Scientist: The target is a DUF6705 domain-containing protein from Flavobacteriales: MKKVILITTLFVACLCKAQTYTLRTTGVKFPKDSYVKDTNNELPEYEGTWKGTWGGKMIYLTFKKIKYYNWFLNDRAYYRDMLIGKFKVLDQNNKILFDNTNVSDNDARIKGFGFMKTGGKYLLGYIDEDICYMNGRITIYFTDNTKKKLQWDFYEGDNLITPDCRYYKAKEFPQPLPKSIVLTKQ

The starting minibinder is: MKKIEPEDADIKDLFNLIIAYPKGTPSEKTKELLEEAFKIIMKNQGITKEEAEKQLEELKEEFEEELG

Modelled complex:
């Protein structure tokens, strides 16, 4: 009786436990409520406020590591560690051009996908509902061993623009993010 | 800046919208956007919703091959 109770209890506990995977695990259909965890603490090195300049503009970009509840078409949901990014862009007169620093973490315009297989690069997505779902991909990587300089590359995606977009008839679409710059940790 | 007219949109454009920000429950505005994008893509490509969802899953698998 005691051994049967212990075996039954252990079996139920094993069935109820969420499985933990390392951050670089790919190609797996994760069971619901699994956790893709940053077990090697790779993401904290990117956290903080980063500054860059381009074209007379200045960006302050804040990266933060979060545990995110990831969905795809509502079929499966699992937790994963990822960076989120929020930013403020100023012109040469310190006038604010764009500022999403106060949005909730779930509404961050920049969200990480994961580390790429090569080049020491971390891949993020950009999507901005304030700019008609303007989107693209971002890669970041440290330029040297100090980890105080971050190469930023923004690859703007194709933007599906409909008449409901307030910029539909605009001669120039907003450009909130630099294409390629080096960011410096503050 | 790359604008896409609705008649030129394809399943990859929809994929880019969906995977960038998976989250718990989408807002009503986001649900409406995704529904309209699904309709446009299904019409443009002549496919069913089930086939579109299958293609999106295949694209997700291909995308994840770049990661690790």

Colleague: All structures and binding effects here are predicted, not measured.

Scientist: Phe63Gly removes a ring in the binder's third helix that rests against target Phe113 and Leu123. Is it worth synthesizing for tighter binding?

Colleague: No, it is predicted to bind worse, so the starting design stays. Gly63 only grazes target Arg137. Glycine probably leaves that hydrophobic patch uncovered, and it may also loosen the helix.

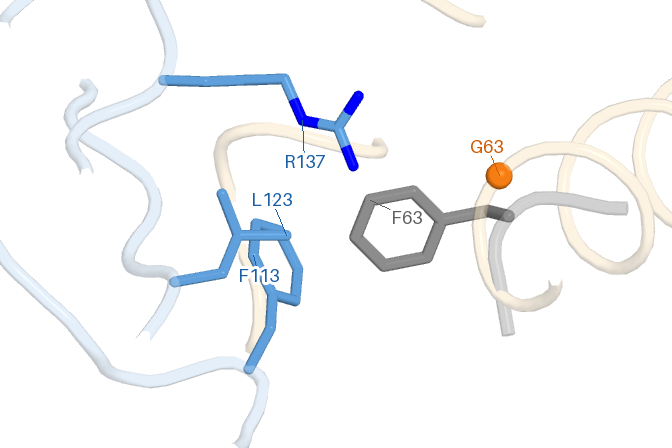
Phe63Gly beside target Phe113, Leu123 and Arg137, with the old side chain gray, the new one orange and target residues blue. Each close-up shows one of several predicted models, with close polar atoms joined by dashes; a bond that most other predictions lack is treated as absent in the text.

Scientist: The binder's first residue lies against target Met134, Glu156 and Phe173. In which direction does Met1Gln push binding?

Colleague: Nowhere; predicted binding stays put, and methionine remains. Gln1 keeps only a faint contact with target Glu156, suggesting that this terminal packing contributes little.

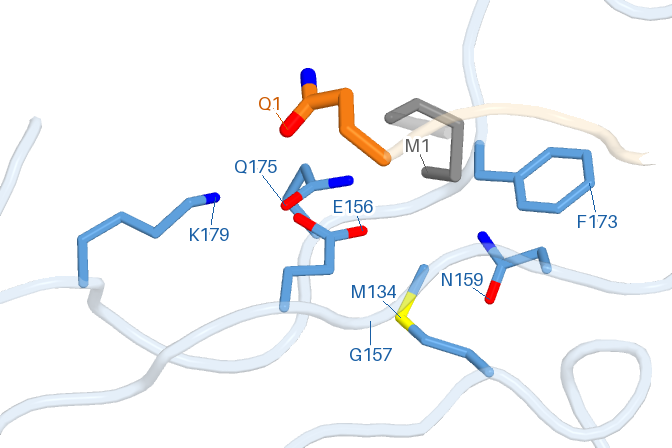
Met1Gln with target Met134, Glu156 and Phe173.

Scientist: In the third helix, binder Lys60 touches target Phe72, while binder Phe63 covers target Phe113 and Leu123. Is Lys60Leu/Phe63Val an upgrade?

Colleague: No, more of a predicted sidegrade, and neither edit is kept. Leu60 reaches both target phenylalanines, and Val63 retains Phe113. A smaller hydrophobic residue may suffice at 63, though Leu60 could be compensating.

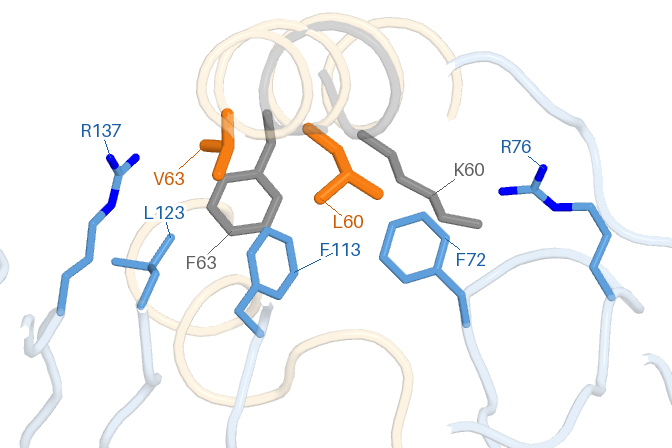
Lys60Leu/Phe63Val with target Phe72, Phe113 and Leu123.

Scientist: Pro22Gln/Phe63Leu replaces that same ring and a proline touching target Asn70, in the loop after the binder's first helix. Will the binder engage more strongly?

Colleague: Yes, more strongly in the predictions, making this the best design so far. Gln22 forms a backbone-to-backbone hydrogen bond with target Trp71 and leans on Phe72, while Leu63 just brushes target Leu123 and Arg137. Binder Gly24 also bonds to that tryptophan. Removing proline may free the loop to fit, but neither edit can be credited alone.

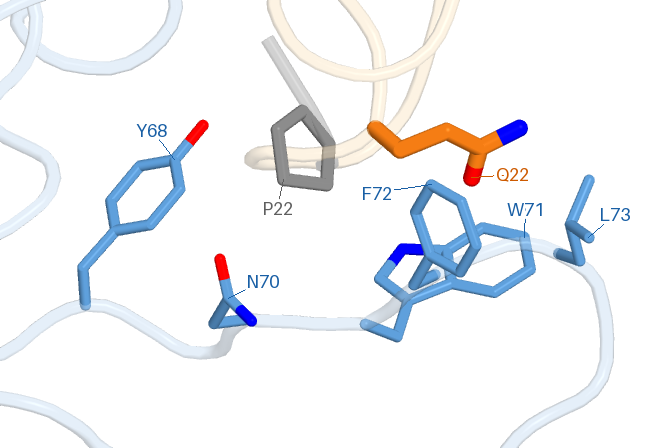
Pro22Gln with target Asn70, Trp71 and Phe72.

Scientist: Building on that pair, Glu66Leu alters the end of the third helix, where the backbone bonds to that of target Lys117. Does it merit synthesis for tighter binding?

Colleague: Probably not; computed binding looks unchanged, so glutamate stays. Leu66 makes the same hydrogen bond, which presumably depends little on the side chain.

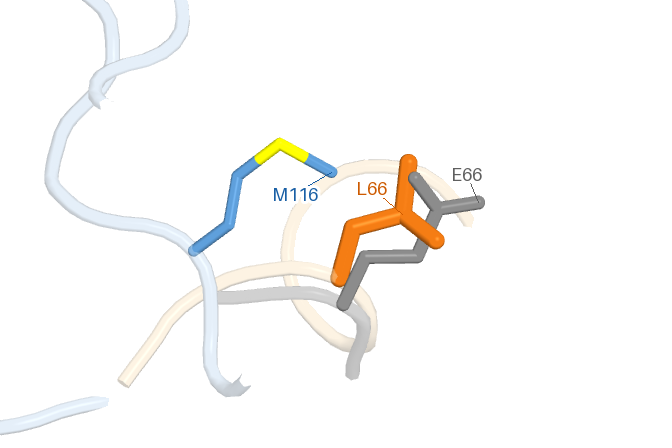
Glu66Leu beside target Met116.

Scientist: The binder's terminal Gly68 hydrogen-bonds through its backbone to target Arg24 and Phe115. Which way does Gly68Phe move binding?

Colleague: Neither way in the predictions, and it is dropped. Phe68 keeps the Phe115 bond and lies against target Arg24, Thr26, Phe115, Met116 and Lys117. The contacts don't explain why that extra packing brings no gain.

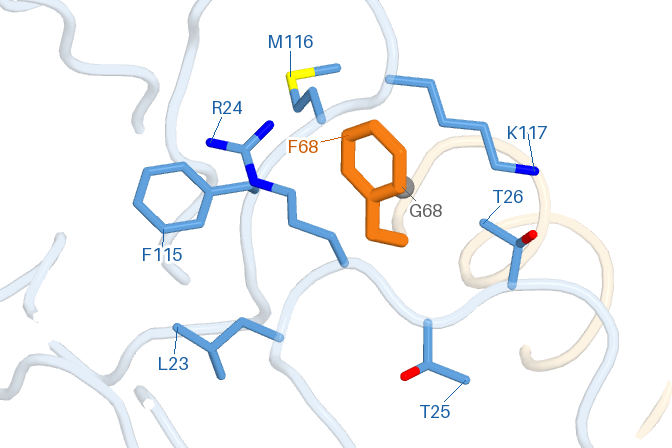
Gly68Phe with target Arg24, Thr26, Phe115, Met116 and Lys117.

Scientist: Binder Lys23, in the loop after the first helix, touches target Tyr68, Lys111 and Phe113, bonds to Tyr68 through its backbone, and sits near target Arg80. Is Lys23Gly an upgrade?

Colleague: Yes, a large predicted upgrade, and it becomes the best design so far. Gly23 makes backbone hydrogen bonds with target Trp71, while the backbone of binder Tyr21 picks up target Tyr68. Removing the positive charge probably relieves repulsion from Arg80, and glycine may let the loop turn more easily.

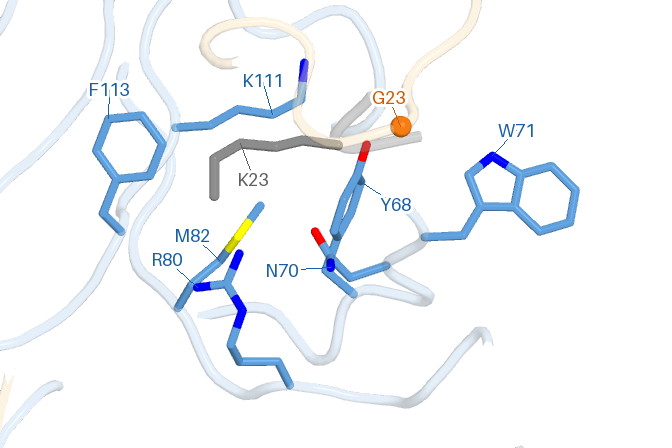
Lys23Gly with target Tyr68, Trp71, Arg80, Lys111 and Phe113.

Scientist: Ala20, in the binder's first helix, touches target Ile127. Will Ala20Asn let it grip more strongly?

Colleague: Yes, stronger binding is expected, and the edit carries forward. Asn20 lies along target Gly125, Tyr126 and Ile127 and hydrogen-bonds to the Tyr126 backbone. Its amide likely satisfies a polar group on that strand, which alanine's methyl cannot do.

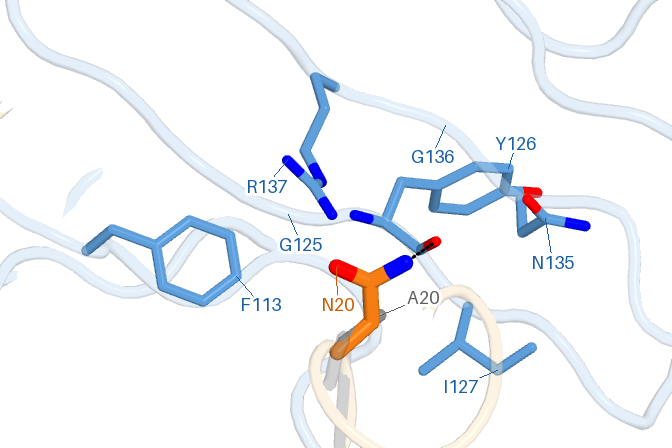
Ala20Asn with target Gly125, Tyr126 and Ile127.

Scientist: Glu53, in the binder's third helix, only skims target Leu73 and Asn74. Is Glu53Leu worth making if I want tighter binding?

Colleague: Probably not; modelled binding is about the same, so it is set aside. Leu53 has no lasting target contact and apparently finds no hydrophobic surface to settle on.

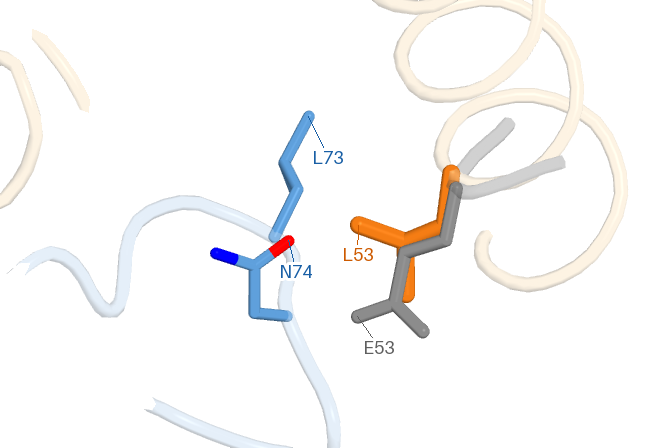
Glu53Leu with target Leu73 and Asn74.

Scientist: Glu53Asp keeps the charge near those two residues but shortens the side chain. In which direction does it push binding?

Colleague: Predicted binding holds level, and Glu53 remains. Asp53 also lacks a stable contact. Together, the two designs suggest that this position contributes little.

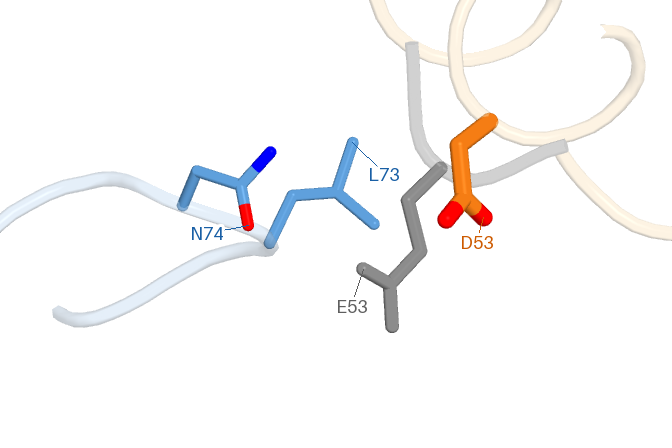
Glu53Asp with target Leu73 and Asn74.

Scientist: Leu33, in the binder's second helix, nestles against target Tyr133, Leu160 and Thr162. Is Leu33Thr an upgrade?

Colleague: Yes, a predicted upgrade, giving a new best design so far. Thr33 keeps only Tyr133, but binder Leu17 now reaches that tyrosine too, and binder Glu53 bonds to target Asn74. Meanwhile, binder Tyr21 loses target Glu129. The smaller residue may let its neighbors settle better, though these mixed changes give no clear explanation.

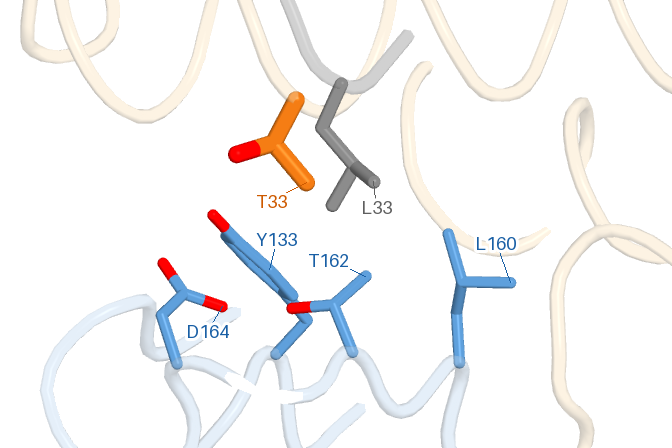
Leu33Thr with target Tyr133, Leu160 and Thr162.

Scientist: Pro6, in the binder's opening loop, rests on target Leu160 and Thr162. Will Pro6Leu make it engage more strongly?

Colleague: No, about as strongly by prediction, so proline stays. Leu6 retains only Leu160, which binder Ile4 now touches too, perhaps offsetting the loss.

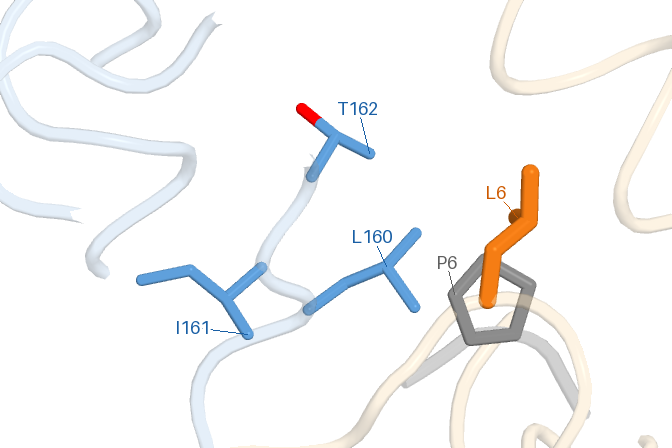
Pro6Leu with target Leu160, Ile161 and Thr162.

Scientist: In that loop, binder Lys3 touches target Ile161 and Phe173 and bonds to the Ala170 backbone. Binder Glu66 has its backbone bond to target Lys117. Is Lys3Arg/Glu66Leu worth synthesizing for affinity?

Colleague: Probably not; expected affinity is unchanged, and neither edit is adopted. Arg3 keeps those contacts and adds a bond to the backbone of target Lys171, while Leu66 preserves the Lys117 bond. The added bond may merely replace one with water.

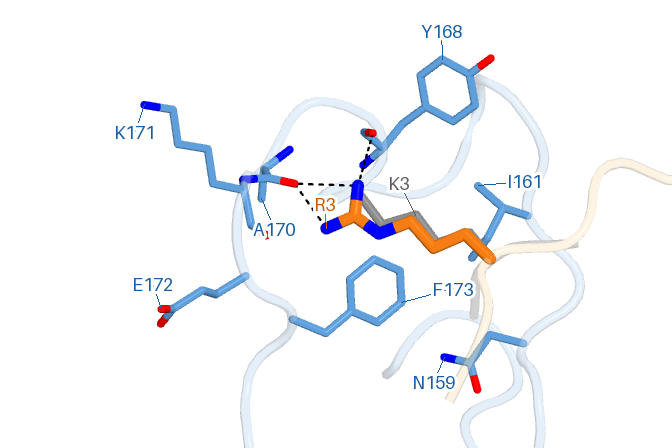
Lys3Arg with target Ile161, Ala170, Lys171 and Phe173.

Scientist: Thr25, between the binder's first two helices, hardly reaches target Asp107. Where does Thr25Gly send binding?

Colleague: Nowhere, according to the predictions, so threonine is retained. Gly25 has only glancing contacts with target Asn106, Asp107, Lys111 and Glu129, so this part of the loop seems peripheral.

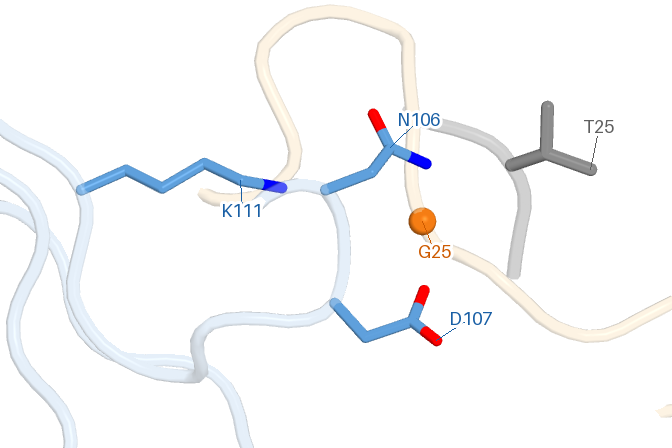
Thr25Gly with target Asn106, Asp107 and Lys111.

Scientist: Thr30, in the binder's second helix, hydrogen-bonds to target Glu129 and Tyr133 and sits against that tyrosine. Is Thr30Ala an upgrade?

Colleague: No, a computed sidegrade, and it is not kept. Ala30 loses the bonds but touches both residues. Binder Tyr21 regains its bond to target Glu129, which may compensate.

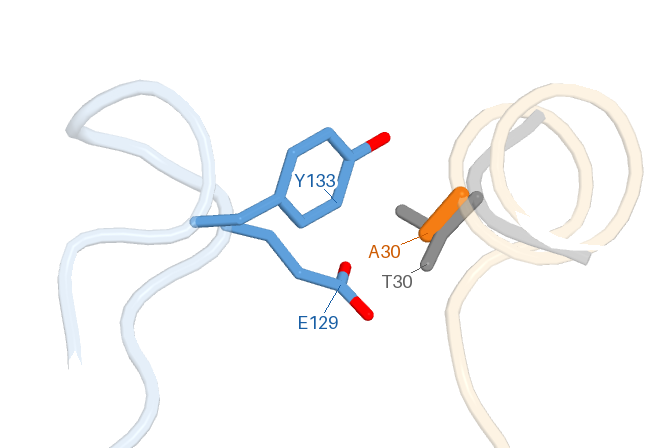
Thr30Ala with target Glu129 and Tyr133.

Scientist: Which design is best overall?

Colleague: The one carrying Ala20Asn/Pro22Gln/Lys23Gly/Leu33Thr/Phe63Leu. It is predicted to bind far better than the start, with a confidently modelled interface: MKKIEPEDADIKDLFNLIINYQGGTPSEKTKETLEEAFKIIMKNQGITKEEAEKQLEELKEELEEELG

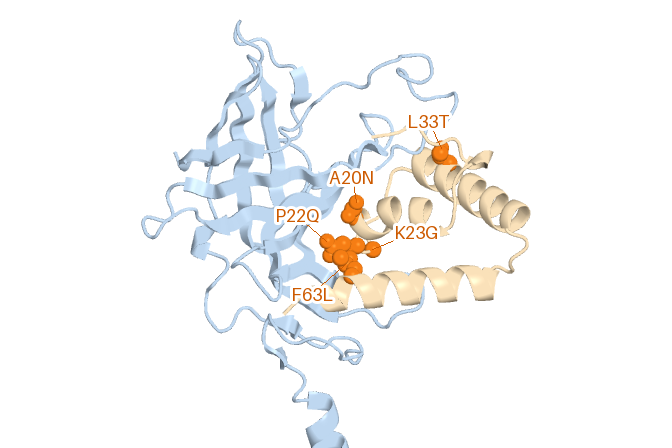
The whole final complex, with the target pale blue, the binder pale orange and side chains that differ from the start as orange spheres.

Scientist: What does this target want from a binder?

Colleague: The predictions favor a loop that offers its backbone to target Tyr68 and Trp71, above all with glycine at binder position 23. Beside it, binder Gln22 bonds to target Arg80 and the Lys111 and Gly112 backbones, although its own benefit is never isolated. They also favor asparagine at 20, reaching the backbone of target Tyr126, and the smaller threonine at 33, against target Tyr133.

Hydrophobic packing supports the modelled interface: binder Phe15, Ile18, Ile19 and Leu56 surround target Phe72, while binder Ile19, Leu63 and Leu67 cover target Phe113. The binder's ends attach through backbone bonds, to target Asn159 and Ile161 at one end and Phe115 and Lys117 at the other. The side-chain swaps tried in those ends bring no predicted gain, nor do those at 25, 30 and 53. The predictions favor keeping a hydrophobic side chain at 63, avoiding glycine there, and avoiding lysine at 23, close to target Arg80.